# A nanobody against a Pseudomonas BetI-type repressor domain

A tryptophan near the start of the target chain offers its broad indole ring to the binder, beside a helix carrying leucine, tyrosine and exposed glycines. The target is a BetI-type transcriptional repressor C-terminal domain-containing protein from Pseudomonas, possibly just one domain of it, and the binder is a 122-residue nanobody. Every structure and outcome here is a computed estimate, and none has been measured.

Target sequence: MGIEGFKATWQAQIPELSKRIKANWYRQLTAVSASPTPAAATEAALIAKGYLVGLLDAEAIDEPAASLLGGYLVHIEQDVMARLGSS

Starting nanobody: DVQLVESGGGSVQAGGSLRLSCAASGRTSSILAAAWFRQAPGKEREFVVAIYKYNGYTSYADSVKGRFTISVDNAKDTVYLQMNSLKPEDTAVYYCAALAPRRGSGGFEEYWGLGTQVTVSS

The two are predicted to dock like this:
């Protein structure tokens, strides 16, 4: 029994984002991670969260997908805040 | 890296109950979701239940709804699966899985335990 089936199990249950939505989402995550100040990071994260809520309301993503993308956003925001707090 | 270790498997008669545990270690604060999957002999692995950290959403396979309950103890980094009203068709190896952000930009990484055997006799 190959291990490759395990690797695809959760990914197979995550809806495929359209090329345009995926590009827009990655652009917003990049804006968060590249923020030069905590205030800029917070603003970028709020904009990204609004986009995510819009995707959920438009039914372009479902609840499991929204939770995973939102968790990833929180992870990125936490990483950038840690970086900005260290010197 | 995240390591997952299942326990609590065993043999029980139909109608009985078992509680599975999945202890996580390593980068557990990065975990975005946890799940249980199962694989019966000669069958493909199937989804049982997941819990998602960001919004607390839970999703159950239709075959286990009302009988199985997932829960999390964040203080112990442990996920539980309470299995009630067990049936012979629940016999399988149960695997714990976790989903976390891939380091750097983009993507998710899956982590899997080695599994624990559950046997339900009629």
């Amino acid at each position: 029994m190959g291990i490759e089936g395990f690797k695809a199990t959760w990914q197979a249950q995550i809806p495929e984002l359209s090329k345009r939505i995926k590009a827009n989402w990655y652009r917003q995550l990049t804006a968060v991670s590249a923020s030069p100040t905590p205030a800029a990071a917070t603003e970028a994260a709020l904009i990204a969260k609004g986009y995510l809520v819009g995707l959920l309301d438009a039914e372009a993503i479902d609840e499991p997908a929204a939770s995973l993308l939102g968790g990833y956003l929180v992870h990125i925001e936490q990483d950038v805040m840690a970086r900005l707090g260290s010197s | 890296d995240v390591q997952l270790v299942e326990s609590g498997g065993g043999s029980v008669q139909a109608g009985g109950s078992l509680r599975l545990s999945c202890a996580a270690s390593g980068r557990t604060s990065s975990i975005l979701a946890a799940a249980w999957f199962r694989q019966a002999p000669g069958k493909e692995r199937e989804f049982v239940v997941a819990i998602y950290k960001y919004n607390g959403y839970t999703s159950y396979a239709d075959s286990v709804k009302g009988r199985f309950t997932i829960s999390v103890d964040n203080a112990k980094d442990t996920v539980y699966l309470q299995m009630n009203s067990l049936k012979p068709e629940d016999t399988a190896v149960y695997y714990c899985a976790a989903l976390a952000p891939r380091r750097g930009s983009g993507g998710f990484e899956e982590y899997w335990g080695l599994g624990t055997q559950v046997t339900v006799s009629s």

Numbering is sequential along each chain, rather than following an antibody scheme. All substitutions are in the binder, and each variant is built on and compared with the reference, the best design so far.

## CDR2 and CDR3 along the target helix

Y52L replaces a CDR2 tyrosine that lies against the target's P64, S67 and L68. The variant ranks far lower and cannot be placed reliably on the target. Leucine keeps the hydrophobicity, but probably lacks the reach and shape to cover this stretch of helix.

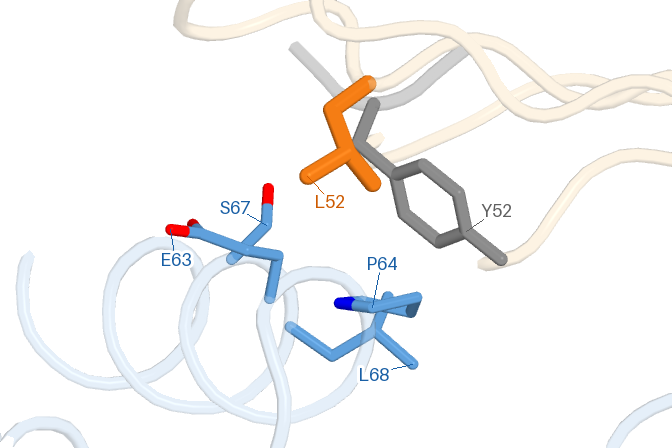
Y52L laid onto the earlier pose near target E63, P64, S67 and L68, with the old side chain gray, the new one orange and target residues blue. In every panel, a dashed line is a polar contact in that particular model; some don't hold up in repeat predictions, and the text doesn't count them.

A35V/Y54L changes a CDR1 alanine touching the tryptophan, target W10, and a CDR2 tyrosine covering target S67, G70, G71 and V74. It too ranks far lower, with no dependable pose. Valine may crowd the indole, or leucine may sit poorly on the flat patch left by the glycines.

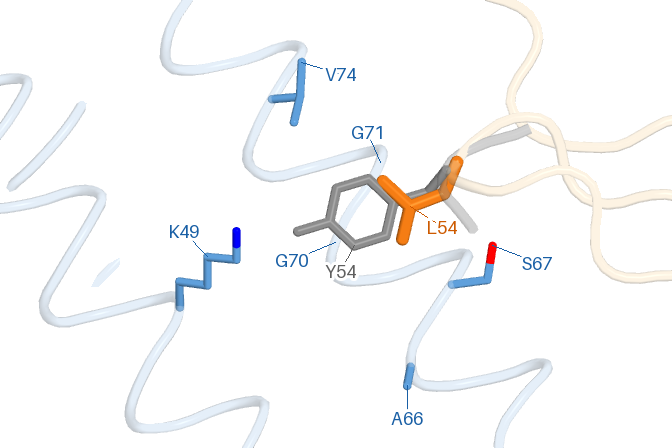
Y54L laid onto the earlier pose, beside target S67, G70, G71 and V74.

A33S/Y52A alters another CDR1 alanine against target W10, along with the tyrosine over target P64, S67 and L68. The result ranks far lower, and its placement is uncertain. Removing the ring could be enough to explain this, though the serine may contribute.

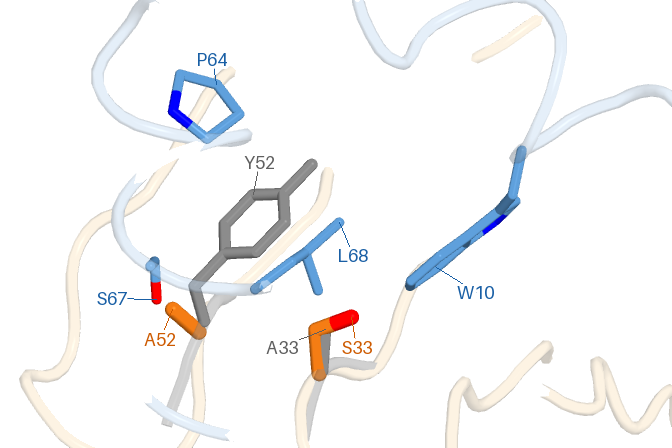
Y52A and A33S laid onto the earlier pose, with target W10, P64, S67 and L68.

In CDR3, P101S/G107Q replaces a proline resting on target Y72 and H75 and a glycine that grazes Y72. This pair ranks lower, again without a trustworthy pose. Proline and glycine both have unusual backbone preferences, so either change could reshape the loop.

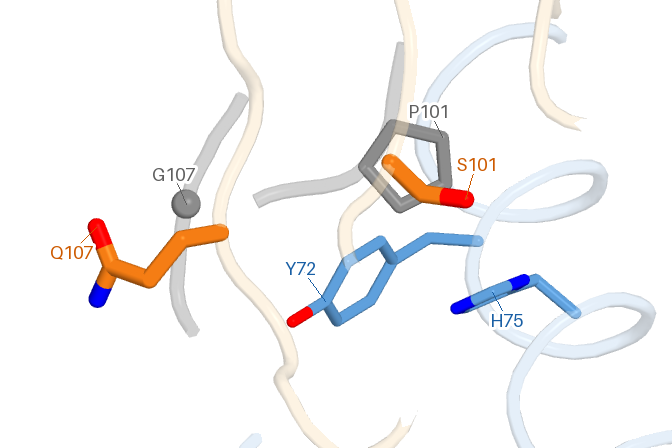
P101S and G107Q laid onto the earlier pose, next to target Y72 and H75.

Y57E changes the CDR2 tyrosine lying over target E63 and P64. It ranks far lower, and no clear binding mode emerges. The likely cost is twofold: the proline loses its aromatic cover, and a negative charge arrives beside the target's glutamate.

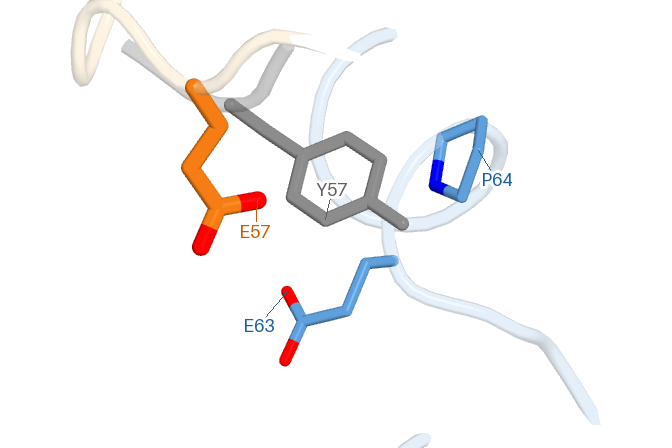
Y57E laid onto the earlier pose, facing target E63 and P64.

## The surface from W10 to Y72

L99K replaces a CDR3 leucine in contact with target W10 and L68. The variant ranks higher and becomes the reference. Lysine keeps both contacts, and binder L32 now also meets target L68. Perhaps an unbranched chain fits this space better, its methylenes doing the packing while the charged tip points away.

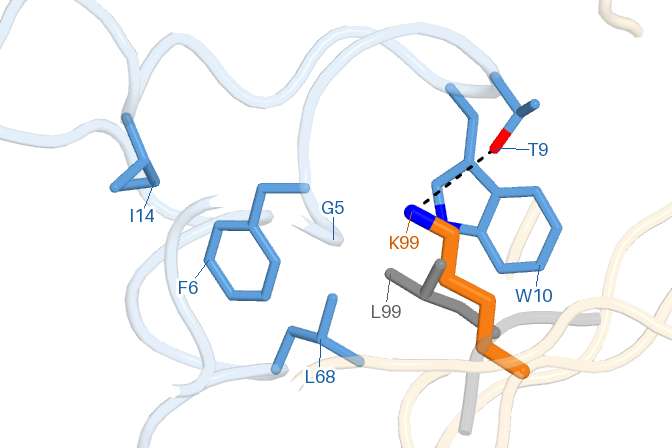
L99K among target residues including W10, I14 and L68.

L32H changes that CDR1 leucine, which in the reference touches target L68, G71 and Y72. The design ranks far lower and loses any well-defined pose. A rigid, polar imidazole is presumably a poor match for this largely nonpolar spot.

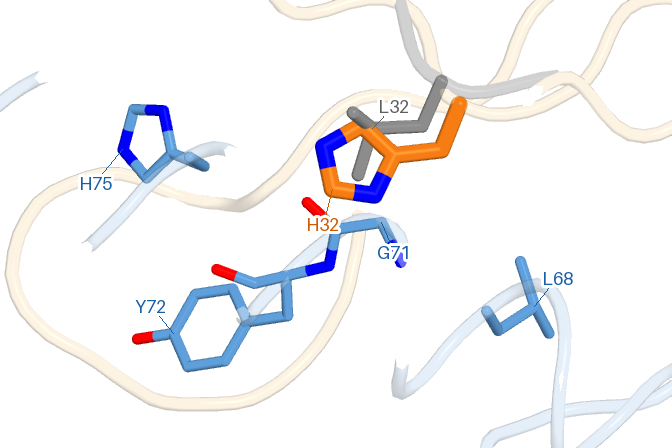
L32H beside target L68, G71, Y72 and H75.

A33S/P101E combines changes to the alanine on target W10 and the proline on target Y72 and H75. It ranks far lower, with its position on the target unresolved. Both substitutions put polar groups against rings, and either could be responsible.

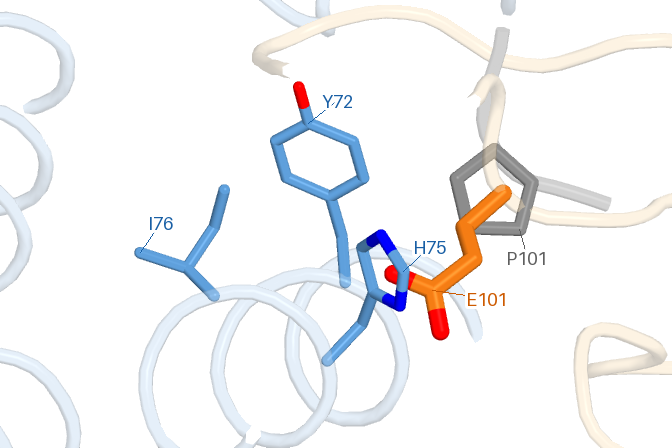
P101E laid onto the earlier pose, near target Y72, H75 and I76.

Y54H/G106W replaces the tyrosine over target S67, G70, G71 and V74, and a CDR3 glycine that only brushes target M1 and Y72. This combination ranks higher and is carried forward.

The pose shifts. Binder H54 still covers target S67, G70 and G71, and hydrogen bonds to the backbone of S67 and G71. Binder W106 reaches a new patch formed by target Y26, L29, T30 and I76. Elsewhere, binder G107 gains a backbone hydrogen bond to target Y72, while binder L32 leaves target G71. The added hydrogen bonds and the newly buried surface are both plausible gains, and this variant cannot separate them.

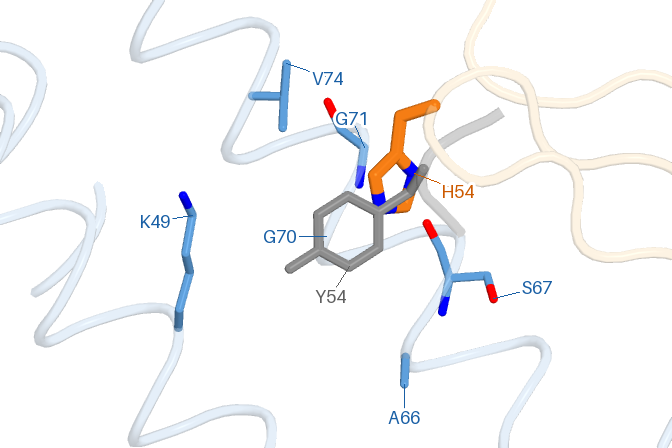
Y54H against target S67, G70, G71 and V74.

K53R/K99M changes a CDR2 lysine with no consistent target contact and the lysine against target W10 and L68. Ranking higher, it becomes the new reference. Binder R53 still has no stable partner, whereas M99 adds target Q11 to the existing contacts. Binder F108 trades its contact with target I14 for a backbone hydrogen bond to Q11. Methionine may offer lysine's flexibility without the cost of burying a charge, although the arginine could help indirectly.

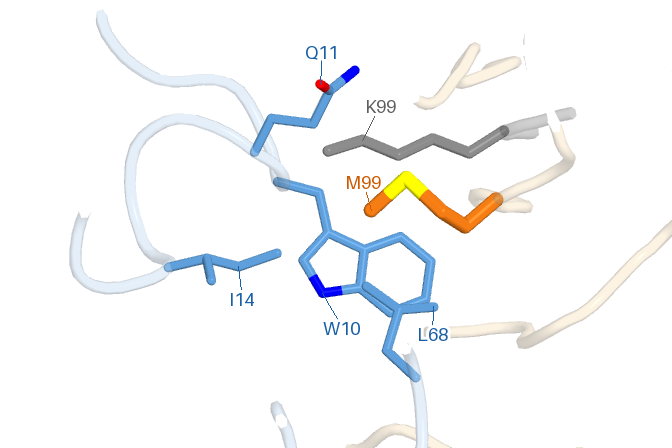
K99M with target W10, Q11, I14 and L68.

## The edges of the site near P64 and Q11

Y52F/E109Y removes the hydroxyl from the tyrosine on target P64, S67 and L68, and replaces a CDR3 glutamate that just reaches target Q11. The pair ranks far lower and has no reliable pose. The hydroxyl may matter, but no hydrogen bond from it to the target is seen, and the new tyrosine could equally be at fault.

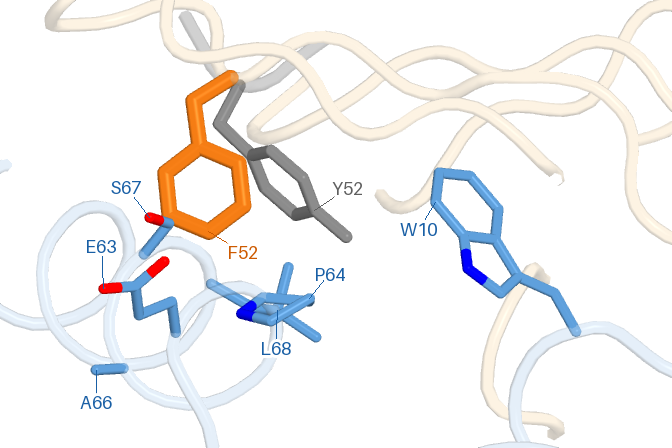
Y52F laid onto the earlier pose, near target P64, S67 and L68.

S59M/E110T alters a CDR2 serine at the fringe of target P64 and a CDR3 glutamate that hydrogen bonds to the backbone of target W10 and Q11, and to the Q11 side chain. It ranks lower. In a shifted pose, binder M59 meets target F6 and P64, while T110 touches W10 but makes none of those hydrogen bonds. Their loss probably outweighs the added packing.

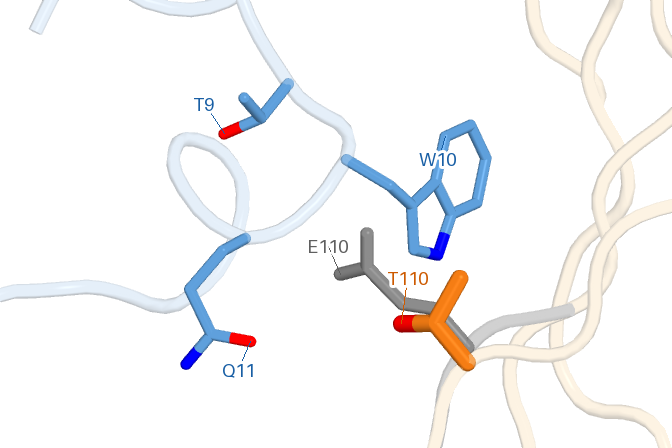
E110T next to target T9, W10 and Q11.

A34M/R102Q changes a CDR1 alanine and a CDR3 arginine that make only glancing contact with target W10 and Y72, respectively. The variant ranks higher and takes over as the reference. Both new residues remain peripheral, and binder R45 loses its contact with target F6, so the contacts do not explain the gain.

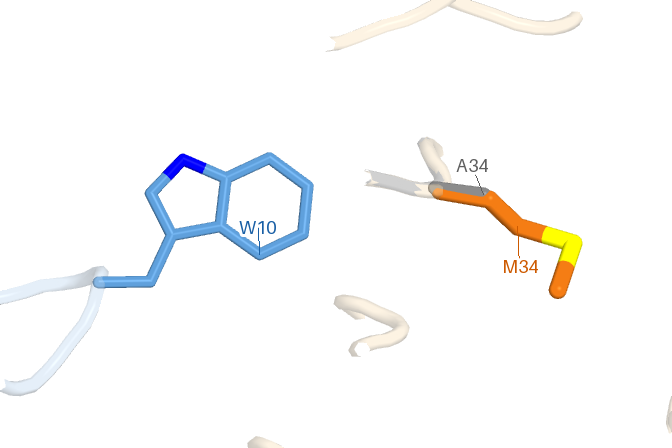
A34M in the vicinity of target W10.

A50Y/Y52H replaces a CDR2 alanine that skims target W10 and the tyrosine on target P64, S67 and L68. This design ranks far lower. Binder Y50 hardly reaches target Q13, and H52 retains only L68. Binder H54 also loses its hydrogen bond to target S67. The smaller ring may leave the helix uncovered, or the added bulk at position 50 may displace CDR2.

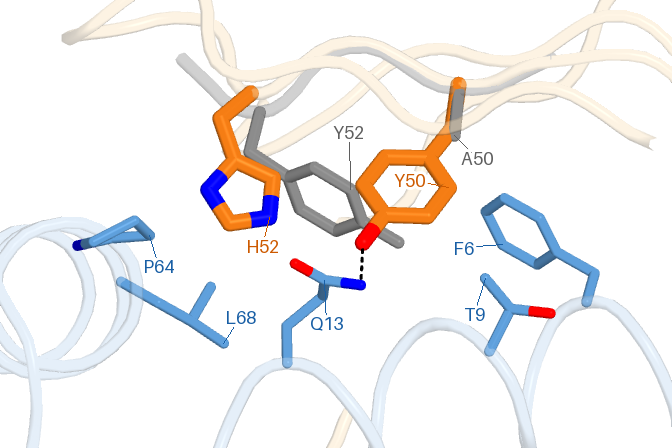
Y52H and A50Y, with the old binder laid onto the new pose, near target Q13, P64 and L68.

A33I/Y57F changes the alanine on target W10 and the tyrosine that now spans target E63, P64 and S67. It ranks far lower. Binder I33 reaches both W10 and L68 of the target, but F57 keeps only P64, and binder H54 comes away from S67. Isoleucine may wedge the surfaces apart, or the missing hydroxyl may matter at this polar edge.

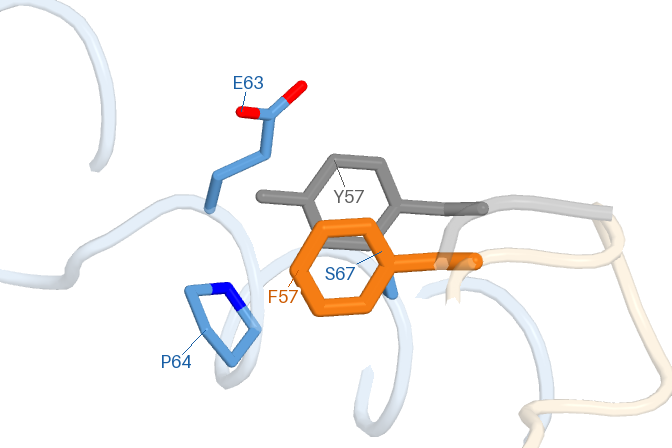
Y57F beside target E63, P64 and S67.

## The loops around Y72 and E63

M99I/W106G replaces the methionine on target W10, Q11 and L68 and the tryptophan that now covers target Y26, L29, T30, S33, Y72 and I76, with a hydrogen bond to T30. The variant ranks far lower. The pose moves, binder I99 loses target Q11, and G106 keeps only a backbone hydrogen bond to target Y72. Uncovering the tryptophan's patch is the likeliest cause, though branching at position 99 may add to it.

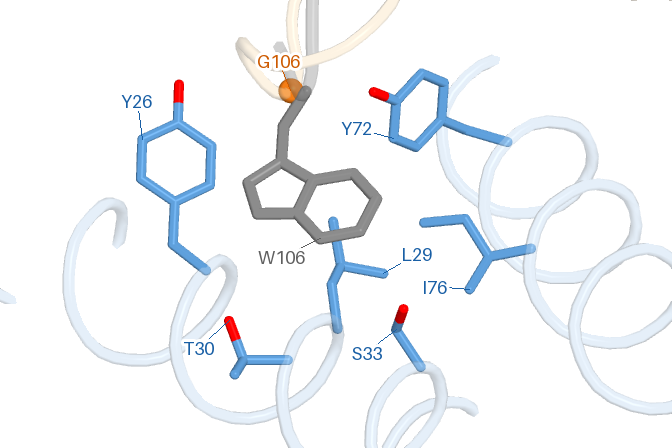
W106G with target Y26, L29, T30, S33, Y72 and I76.

P101Q changes only the proline against target Y72 and H75. It ranks far lower. Glutamine keeps both contacts and even hydrogen bonds to H75, but binder E110 loses its bond to the side chain of target Q11. Together with the serine and glutamate variants, this suggests that proline's value lies in holding CDR3 in shape.

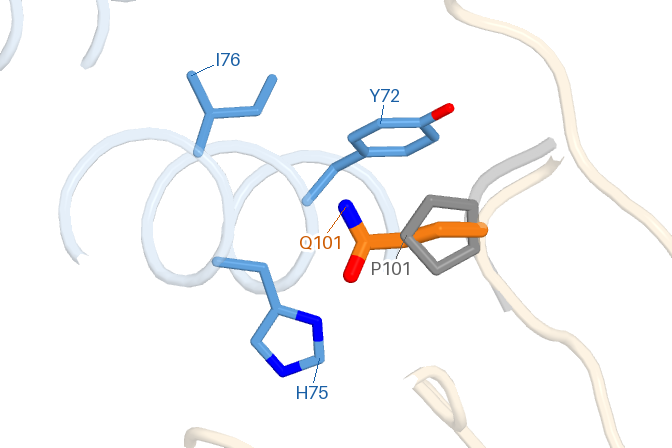
P101Q near target Y72, H75 and I76.

Y57W/G107H replaces the tyrosine on target E63, P64 and S67 and the glycine whose backbone bonds to target Y72. This pair also ranks far lower. Binder W57 loses target S67, and H107 finds no lasting contact. Binder P101 leaves target H75 and W106 loses its bond to target T30, hinting that a side chain at position 107 distorts CDR3, although the larger ring at 57 may share the blame.

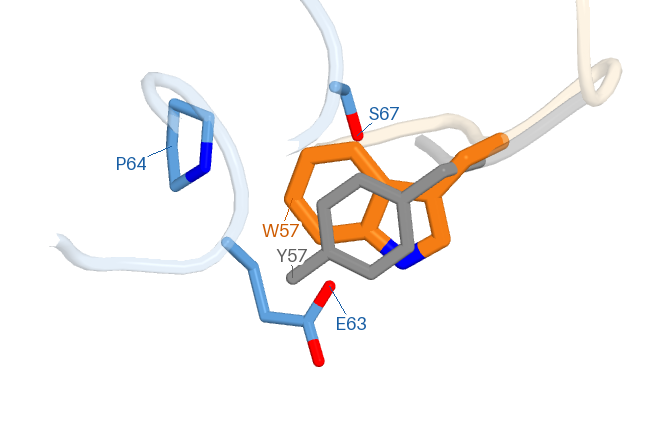
Y57W over target E63, P64 and S67.

## What the target wants

The best design overall carries A34M/K53R/Y54H/L99M/R102Q/G106W. It ranks far higher than the starting nanobody, and its interface is predicted with confidence.

Final nanobody: DVQLVESGGGSVQAGGSLRLSCAASGRTSSILAMAWFRQAPGKEREFVVAIYRHNGYTSYADSVKGRFTISVDNAKDTVYLQMNSLKPEDTAVYYCAAMAPQRGSWGFEEYWGLGTQVTVSS

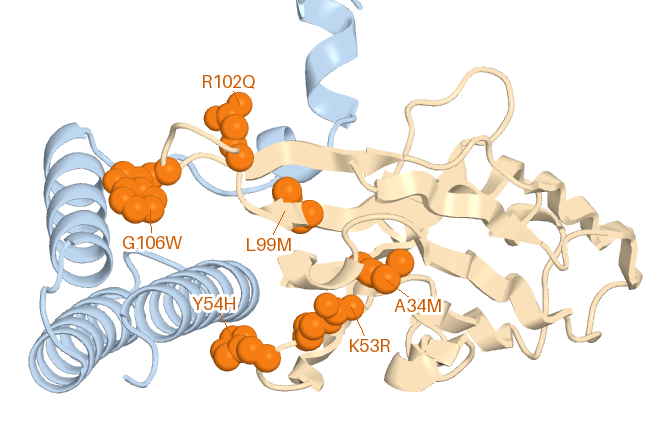
The final complex, with the target pale blue, the binder pale orange and side chains that differ from the start as orange spheres.

Around target W10, the predictions favor small alanines at binder positions 33, 35 and 97, with framework F37 alongside. Position 99 appears to suit a long, unbranched side chain such as methionine, bridging target W10 and L68. Glutamate at 110 supplies hydrogen bonds to target W10 and Q11.

Along the target helix, they favor tyrosines at binder positions 52 and 57 over P64 and S67, histidine at 54 against the exposed backbone, and leucine at 32 on L68 and Y72. In CDR3, they favor proline at 101 and glycine at 107, with tryptophan at 106 extending to the target patch around Y26, L29 and I76.

The changes to avoid are an acid facing target E63, a polar ring at binder position 32, and replacement of Y52, Y57 or P101. Even other aromatics at 52 and 57 rank far lower, though they appear only in paired substitutions. An extra contact is not expected to improve binding if it disturbs those already in place.